The target is a bacterial LysR substrate-binding domain-containing protein.

Target sequence: MIKAEFGMIDEIDPKKDYSAYEPQNYHCIAIDDDLYLNAWWPKLLLMQTYFHSLDHPSQALARHGVTLIPPRSLPAFQEIVLSDRRINQDDQLVDLALKIQAAIDNQKFMIHYGV

Starting nanobody, numbered sequentially rather than by an antibody scheme: QVQLVESGGGLVQAGDSLRLSCAASGRTDRIRNMAWFRQAPGKEREFVAAIFLLTGRTYYADSVRGRFTISKDNAKNTVNLRMNSLKSEDTAIYYCAASREIVVRIEDFGKAEYYWGQGTQVTVSS

In silico complex, binder last:
Amino acid sequence: MIKAEFGMIDEIDPKKDYSAYEPQNYHCIAIDDDLYLNAWWPKLLLMQTYFHSLDHPSQALARHGVTLIPPRSLPAFQEIVLSDRRINQDDQLVDLALKIQAAIDNQKFMIHYGV
Amino acid sequence: QVQLVESGGGLVQAGDSLRLSCAASGRTDRIRNMAWFRQAPGKEREFVAAIFLLTGRTYYADSVRGRFTISKDNAKNTVNLRMNSLKSEDTAIYYCAASREIVVRIEDFGKAEYYWGQGTQVTVSS
């Protein structure tokens, strides 16, 4: 299975390029990209994000490279995850929803590594 | 392995307010939703209100929306139902319910699997 990775950034640096692959720095978890992120794509297109750095506004989650998800977009992301009909059959989705909630509660960016 | 204890029921007059409480104990770490249902004599048990414990999002049946408020107290592991502007049609046994299932659509609350409390009587006289 192809896996995307999601983590949380403790303190966002507005000048930093986050393109380096360092998932251990952000306590990342892995999610099956081909099962979930592809299915979410129409809803993800409505979500404002950043590609690699805060200088590059974007939408959705990049298929390759790094997406930064601002706190303001996390409620929409959580609604996408919780609305997936498989929420009660796959602990990956619950784990992602919990990580999103933690980021919301602490007003933190999330980081996503594409496949 | 979850125990639910309701309290706060009683006899009140139409227009009064009442507060129900539900304390959960036992293996509560996997409980995702808590809800109130009610059953009037001769009728089926019906959904009243629910709270999704992960986010605090609340849900209400149309018959109680704007009059009832569900809330949680995480420090006491307690869910409350504040009932304002009570009507005789609200007379029922009120049941606290807890589910390990994530439910985020109002039409699905009747379909989930629940642990149930014993119920508390609410009687609203005209």

Every structure and outcome here is a computed prediction, untested by experiment.

## Positions 54 and 57

We begin in the nanobody's CDR2, with p.Leu54Phe and p.Arg57Glu. Leu54 lay against the target's Ala97, Leu98 and Gln101, while Arg57 formed a salt bridge with its Glu79. This design was far inferior to the start by the score, and no reliable binding mode emerged. Added bulk or the reversed charge could have been responsible.

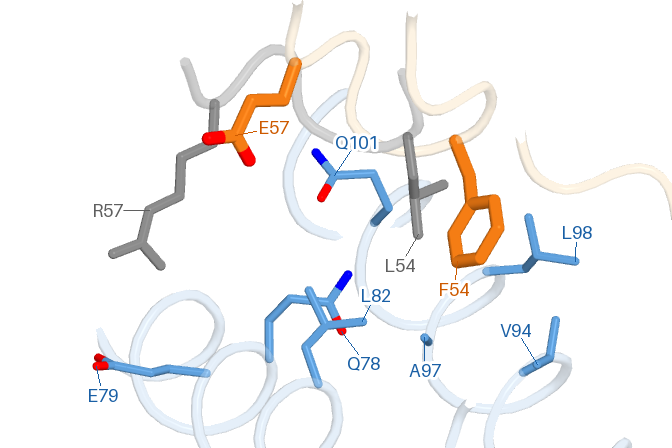
Mutations p.Leu54Phe and p.Arg57Glu near target Glu79, Ala97, Leu98 and Gln101, with old side chains gray, new ones orange and target residues blue. Dashes in these pictures mark polar contacts in a single prediction; the text goes by what most predictions agree on, which may be fewer bonds.

## Position 102

In CDR3, p.Ile102Leu replaced a residue that rested on target Ile87 and hydrogen-bonded through the backbone to Asn88. By the score, the result was far inferior. The nanobody could not be placed with confidence. Leucine branches farther from the backbone than isoleucine, so shape probably mattered here.

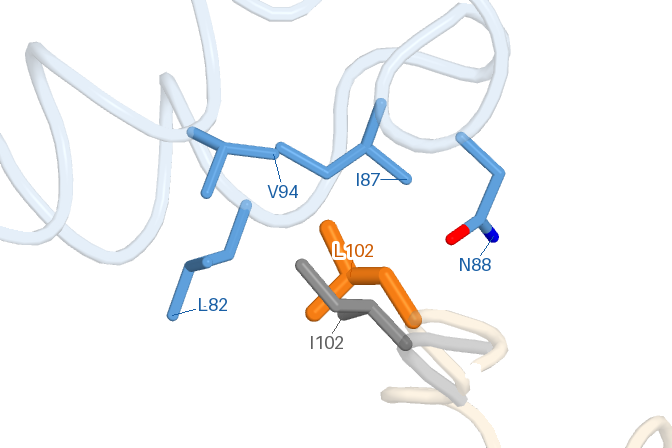
Mutation p.Ile102Leu, overlaid on the earlier pose, near target Ile87 and Asn88.

## Position 57

Next came p.Arg57Glu alone, changing the partner of target Glu79. It proved far inferior by the score, with no dependable pose. A salt bridge had presumably given way to repulsion between acids. This mutation could account for the opening result, leaving the effect of Phe54 unknown.

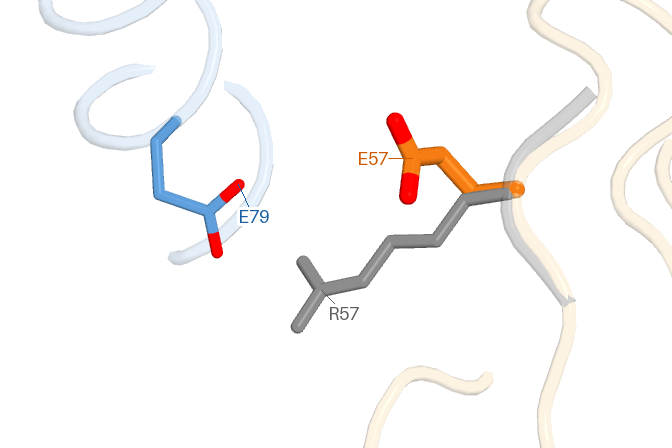
Mutation p.Arg57Glu, overlaid on the earlier pose, near target Glu79.

## Position 32

In CDR1, Arg32 only grazed target Val94, and p.Arg32Ile made it hydrophobic. The score rated this design inferior, and its placement was uncertain. So faint an original contact offers little explanation.

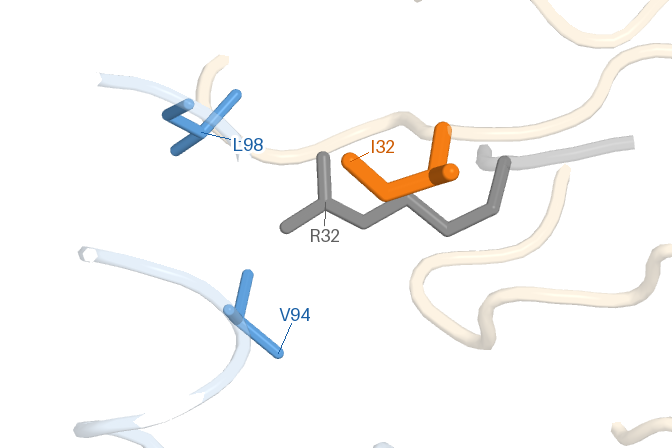
Mutation p.Arg32Ile near target Val94 and Leu98.

## A shorter side chain at 102

The mutation p.Ile102Val trimmed the residue beside target Ile87 and Asn88. The design was level with the start by the score and was not adopted. Valine kept both the packing and the backbone hydrogen bond. It shares isoleucine's branch at the beta carbon, which may be what leucine lacked.

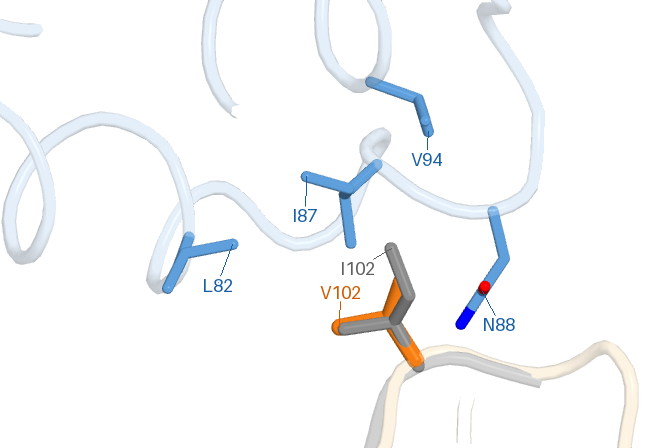
Mutation p.Ile102Val near target Leu82, Ile87, Asn88 and Val94.

## Position 52

Phe52, in CDR2, leaned on target Leu82, and p.Phe52Arg put a charge there. This was inferior by the score and yielded no trustworthy pose. Although the target's Glu79 was nearby, arginine was probably a poor cover for a greasy leucine.

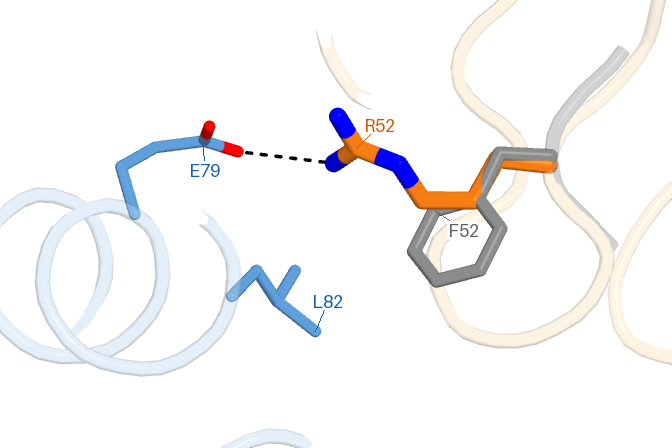
Mutation p.Phe52Arg near target Glu79 and Leu82.

## Position 55

Still in CDR2, p.Thr55Asn altered a residue that brushed the target's Gln78, Leu82 and Gln101. Superior by the score, this became the best design so far. Asn55 touched the same residues just as lightly, but the nanobody's Ile102 gained packing against Leu82. A small shift in the overall fit may have helped.

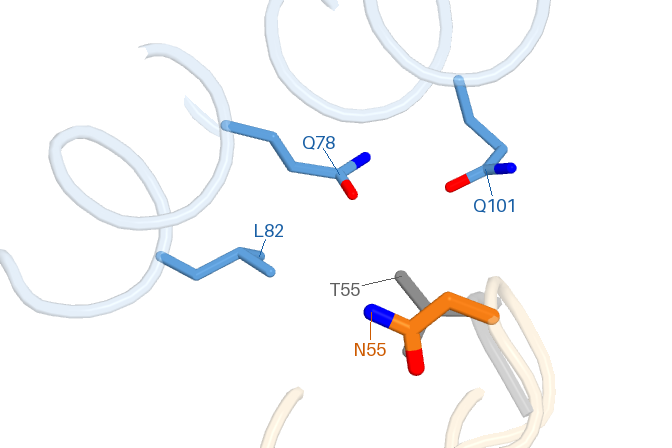
Mutation p.Thr55Asn near target Gln78, Leu82 and Gln101.

## Position 54

On that background, p.Leu54Ile reshaped the side chain lying on target Ala97, Leu98 and Gln101. The design was superior by the score, and the mutation was kept. Ile54 held on to Leu98 and Gln101 but left Ala97. Meanwhile, the nanobody's Arg105 no longer sat close to target Arg85, so eased repulsion may have contributed.

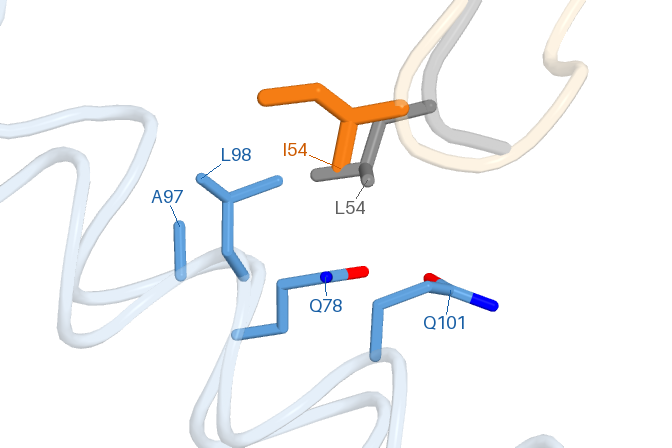
Mutation p.Leu54Ile near target Ala97, Leu98 and Gln101.

## An acid at 55

In the best design so far, Asn55 had come to hydrogen-bond with target Gln78. With p.Asn55Glu, the design was far inferior by the score, and no convincing complex was predicted. Glutamate is longer, charged and unable to donate a hydrogen bond as asparagine does, and any of these differences might have hurt.

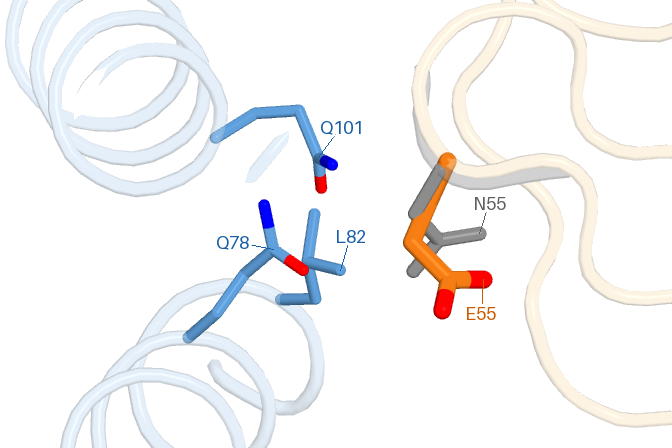
Mutation p.Asn55Glu, overlaid on the earlier pose, near target Gln78, Leu82 and Gln101.

## Positions 32 and 105

Now came p.Arg32Tyr with p.Arg105Phe. Arg32 skimmed target Val94, while Arg105, in CDR3, had no consistent partner. The pair was superior by the score, and both were carried forward.

Tyr32 settled onto Val94, and Phe105 onto the target's Ser83 and Arg85. The nanobody's Glu107 and Asp108 gained salt bridges to Arg85, although its Ile102 lost the packing on Leu82. The rings probably supplied useful surface, and removing a positive charge may have let Arg85 approach the acids. Neither mutation could be credited alone.

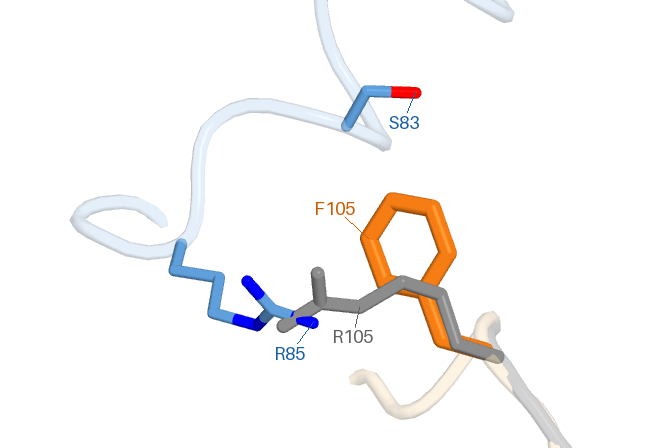
Mutation p.Arg105Phe near target Ser83 and Arg85.

## Valine at 102 in a new setting

Ile102 now contacted target Val94 as well as Ile87 and Asn88, and p.Ile102Val was tried again. The score was essentially unchanged, so isoleucine stayed. Valine preserved all those contacts, suggesting that the extra methyl group added little.

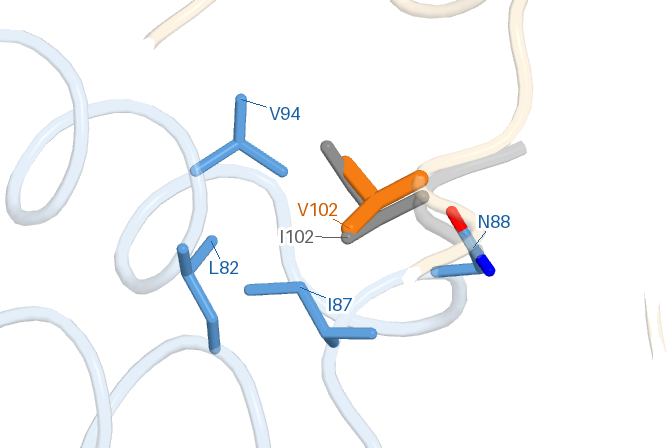
Mutation p.Ile102Val near target Ile87, Asn88 and Val94.

## Positions 30 and 32

In CDR1, p.Arg30Leu accompanied p.Tyr32Phe. Arg30 formed a salt bridge with target Asp91, and Tyr32 rested on Val94. Against the best design so far, this one was inferior by the score. Leu30 found no lasting partner, and Phe32 scarcely reached Val94. The lost bridge, the looser packing or both may have been the cause.

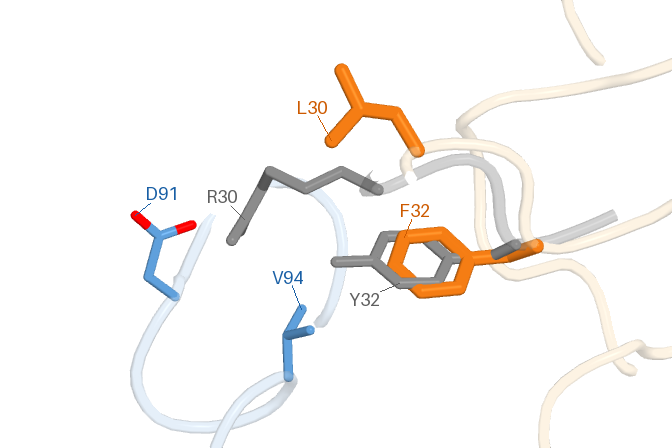
Mutations p.Arg30Leu and p.Tyr32Phe near target Asp91 and Val94.

## Leucine at 52

With p.Phe52Leu, the ring against target Leu82 became a smaller hydrophobic group. This design was superior by the score and took over as the best design so far. Leu52 still covered Leu82, while the nanobody's Ile102 regained that contact and its Glu101 packed against target Asn88. Less bulk may have let CDR3 sit closer, while the patch stayed nonpolar, as it had not with arginine.

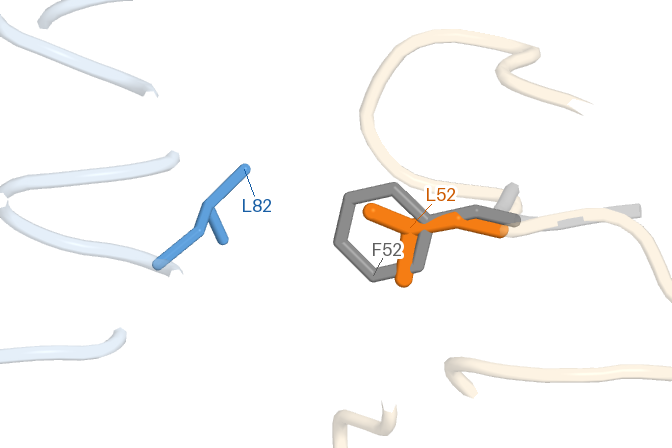
Mutation p.Phe52Leu near target Leu82.

## Position 105

The same exchange in CDR3, p.Phe105Leu, removed the ring lying on target Ser83 and Arg85. Here the outcome was inferior by the score. Leu105 made no stable contact, the salt bridges from Glu107 and Asp108 to Arg85 vanished, and Leu52 came off target Leu82. The flat ring had probably helped hold this region in place.

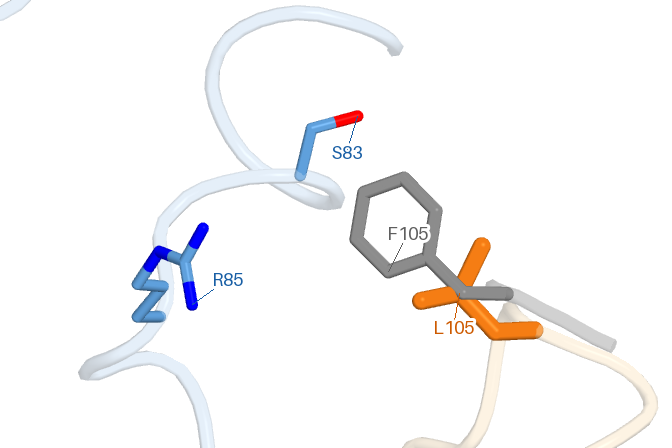
Mutation p.Phe105Leu near target Ser83 and Arg85.

## Valine at 102 alongside Leu52

Ile102 now spanned the target's Leu82, Ile87 and Val94, with its backbone bond to Asn88. Repeating p.Ile102Val gave a design comparable by the score, and it was not adopted. Val102 retained Ile87 and Asn88 but lost Leu82 and Val94, and Leu52 also left Leu82. Those losses did not explain the steady result, though the retained contacts may have mattered most.

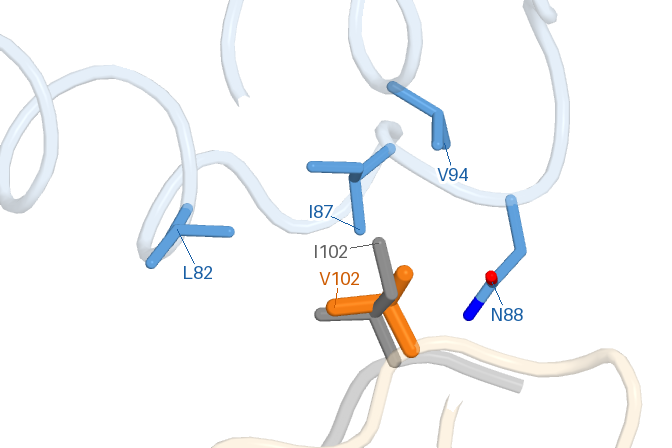
Mutation p.Ile102Val near target Leu82, Ile87, Asn88 and Val94.

## What the predictions favored

The best design overall carried p.Arg32Tyr, p.Phe52Leu, p.Leu54Ile, p.Thr55Asn and p.Arg105Phe. It was far superior to the start by the score, with a confidently predicted interface.

Final sequence: QVQLVESGGGLVQAGDSLRLSCAASGRTDRIYNMAWFRQAPGKEREFVAAILLINGRTYYADSVRGRFTISKDNAKNTVNLRMNSLKSEDTAIYYCAASREIVVFIEDFGKAEYYWGQGTQVTVSS

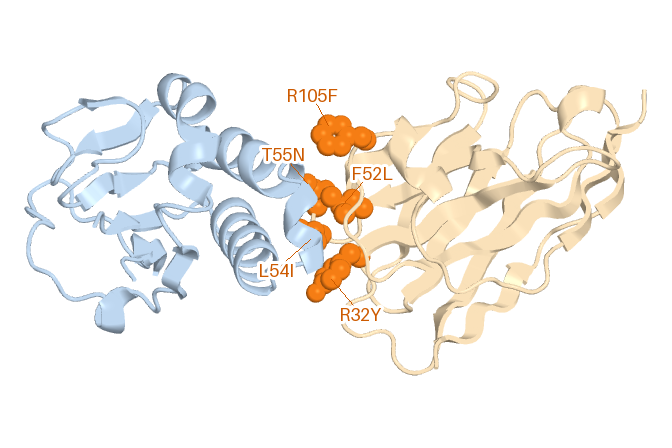
The final complex, with the target pale blue, the nanobody pale orange and side chains differing from the start as orange spheres.

On this helical surface, the predictions favored carefully shaped hydrophobic side chains: leucine at nanobody position 52 against target Leu82, isoleucine at 54 against Leu98, and isoleucine or valine at 102 against Ile87, with a backbone bond to Asn88. They also favored tyrosine at 32 on target Val94 and phenylalanine at 105 on Ser83 and Arg85, although these arrived together.

Around that packing, the preferred design had complementary polar groups: Asn55 for target Gln78, Arg57 for Glu79, and Glu107 and Asp108 for Arg85. The case for keeping Arg30 was less certain, since it was never changed alone.

The predictions argued against glutamate at nanobody positions 55 or 57, arginine at 52, isoleucine at 32, and leucine at 102 or 105. Hydrophobicity alone was not enough, and each position appeared to need its own shape.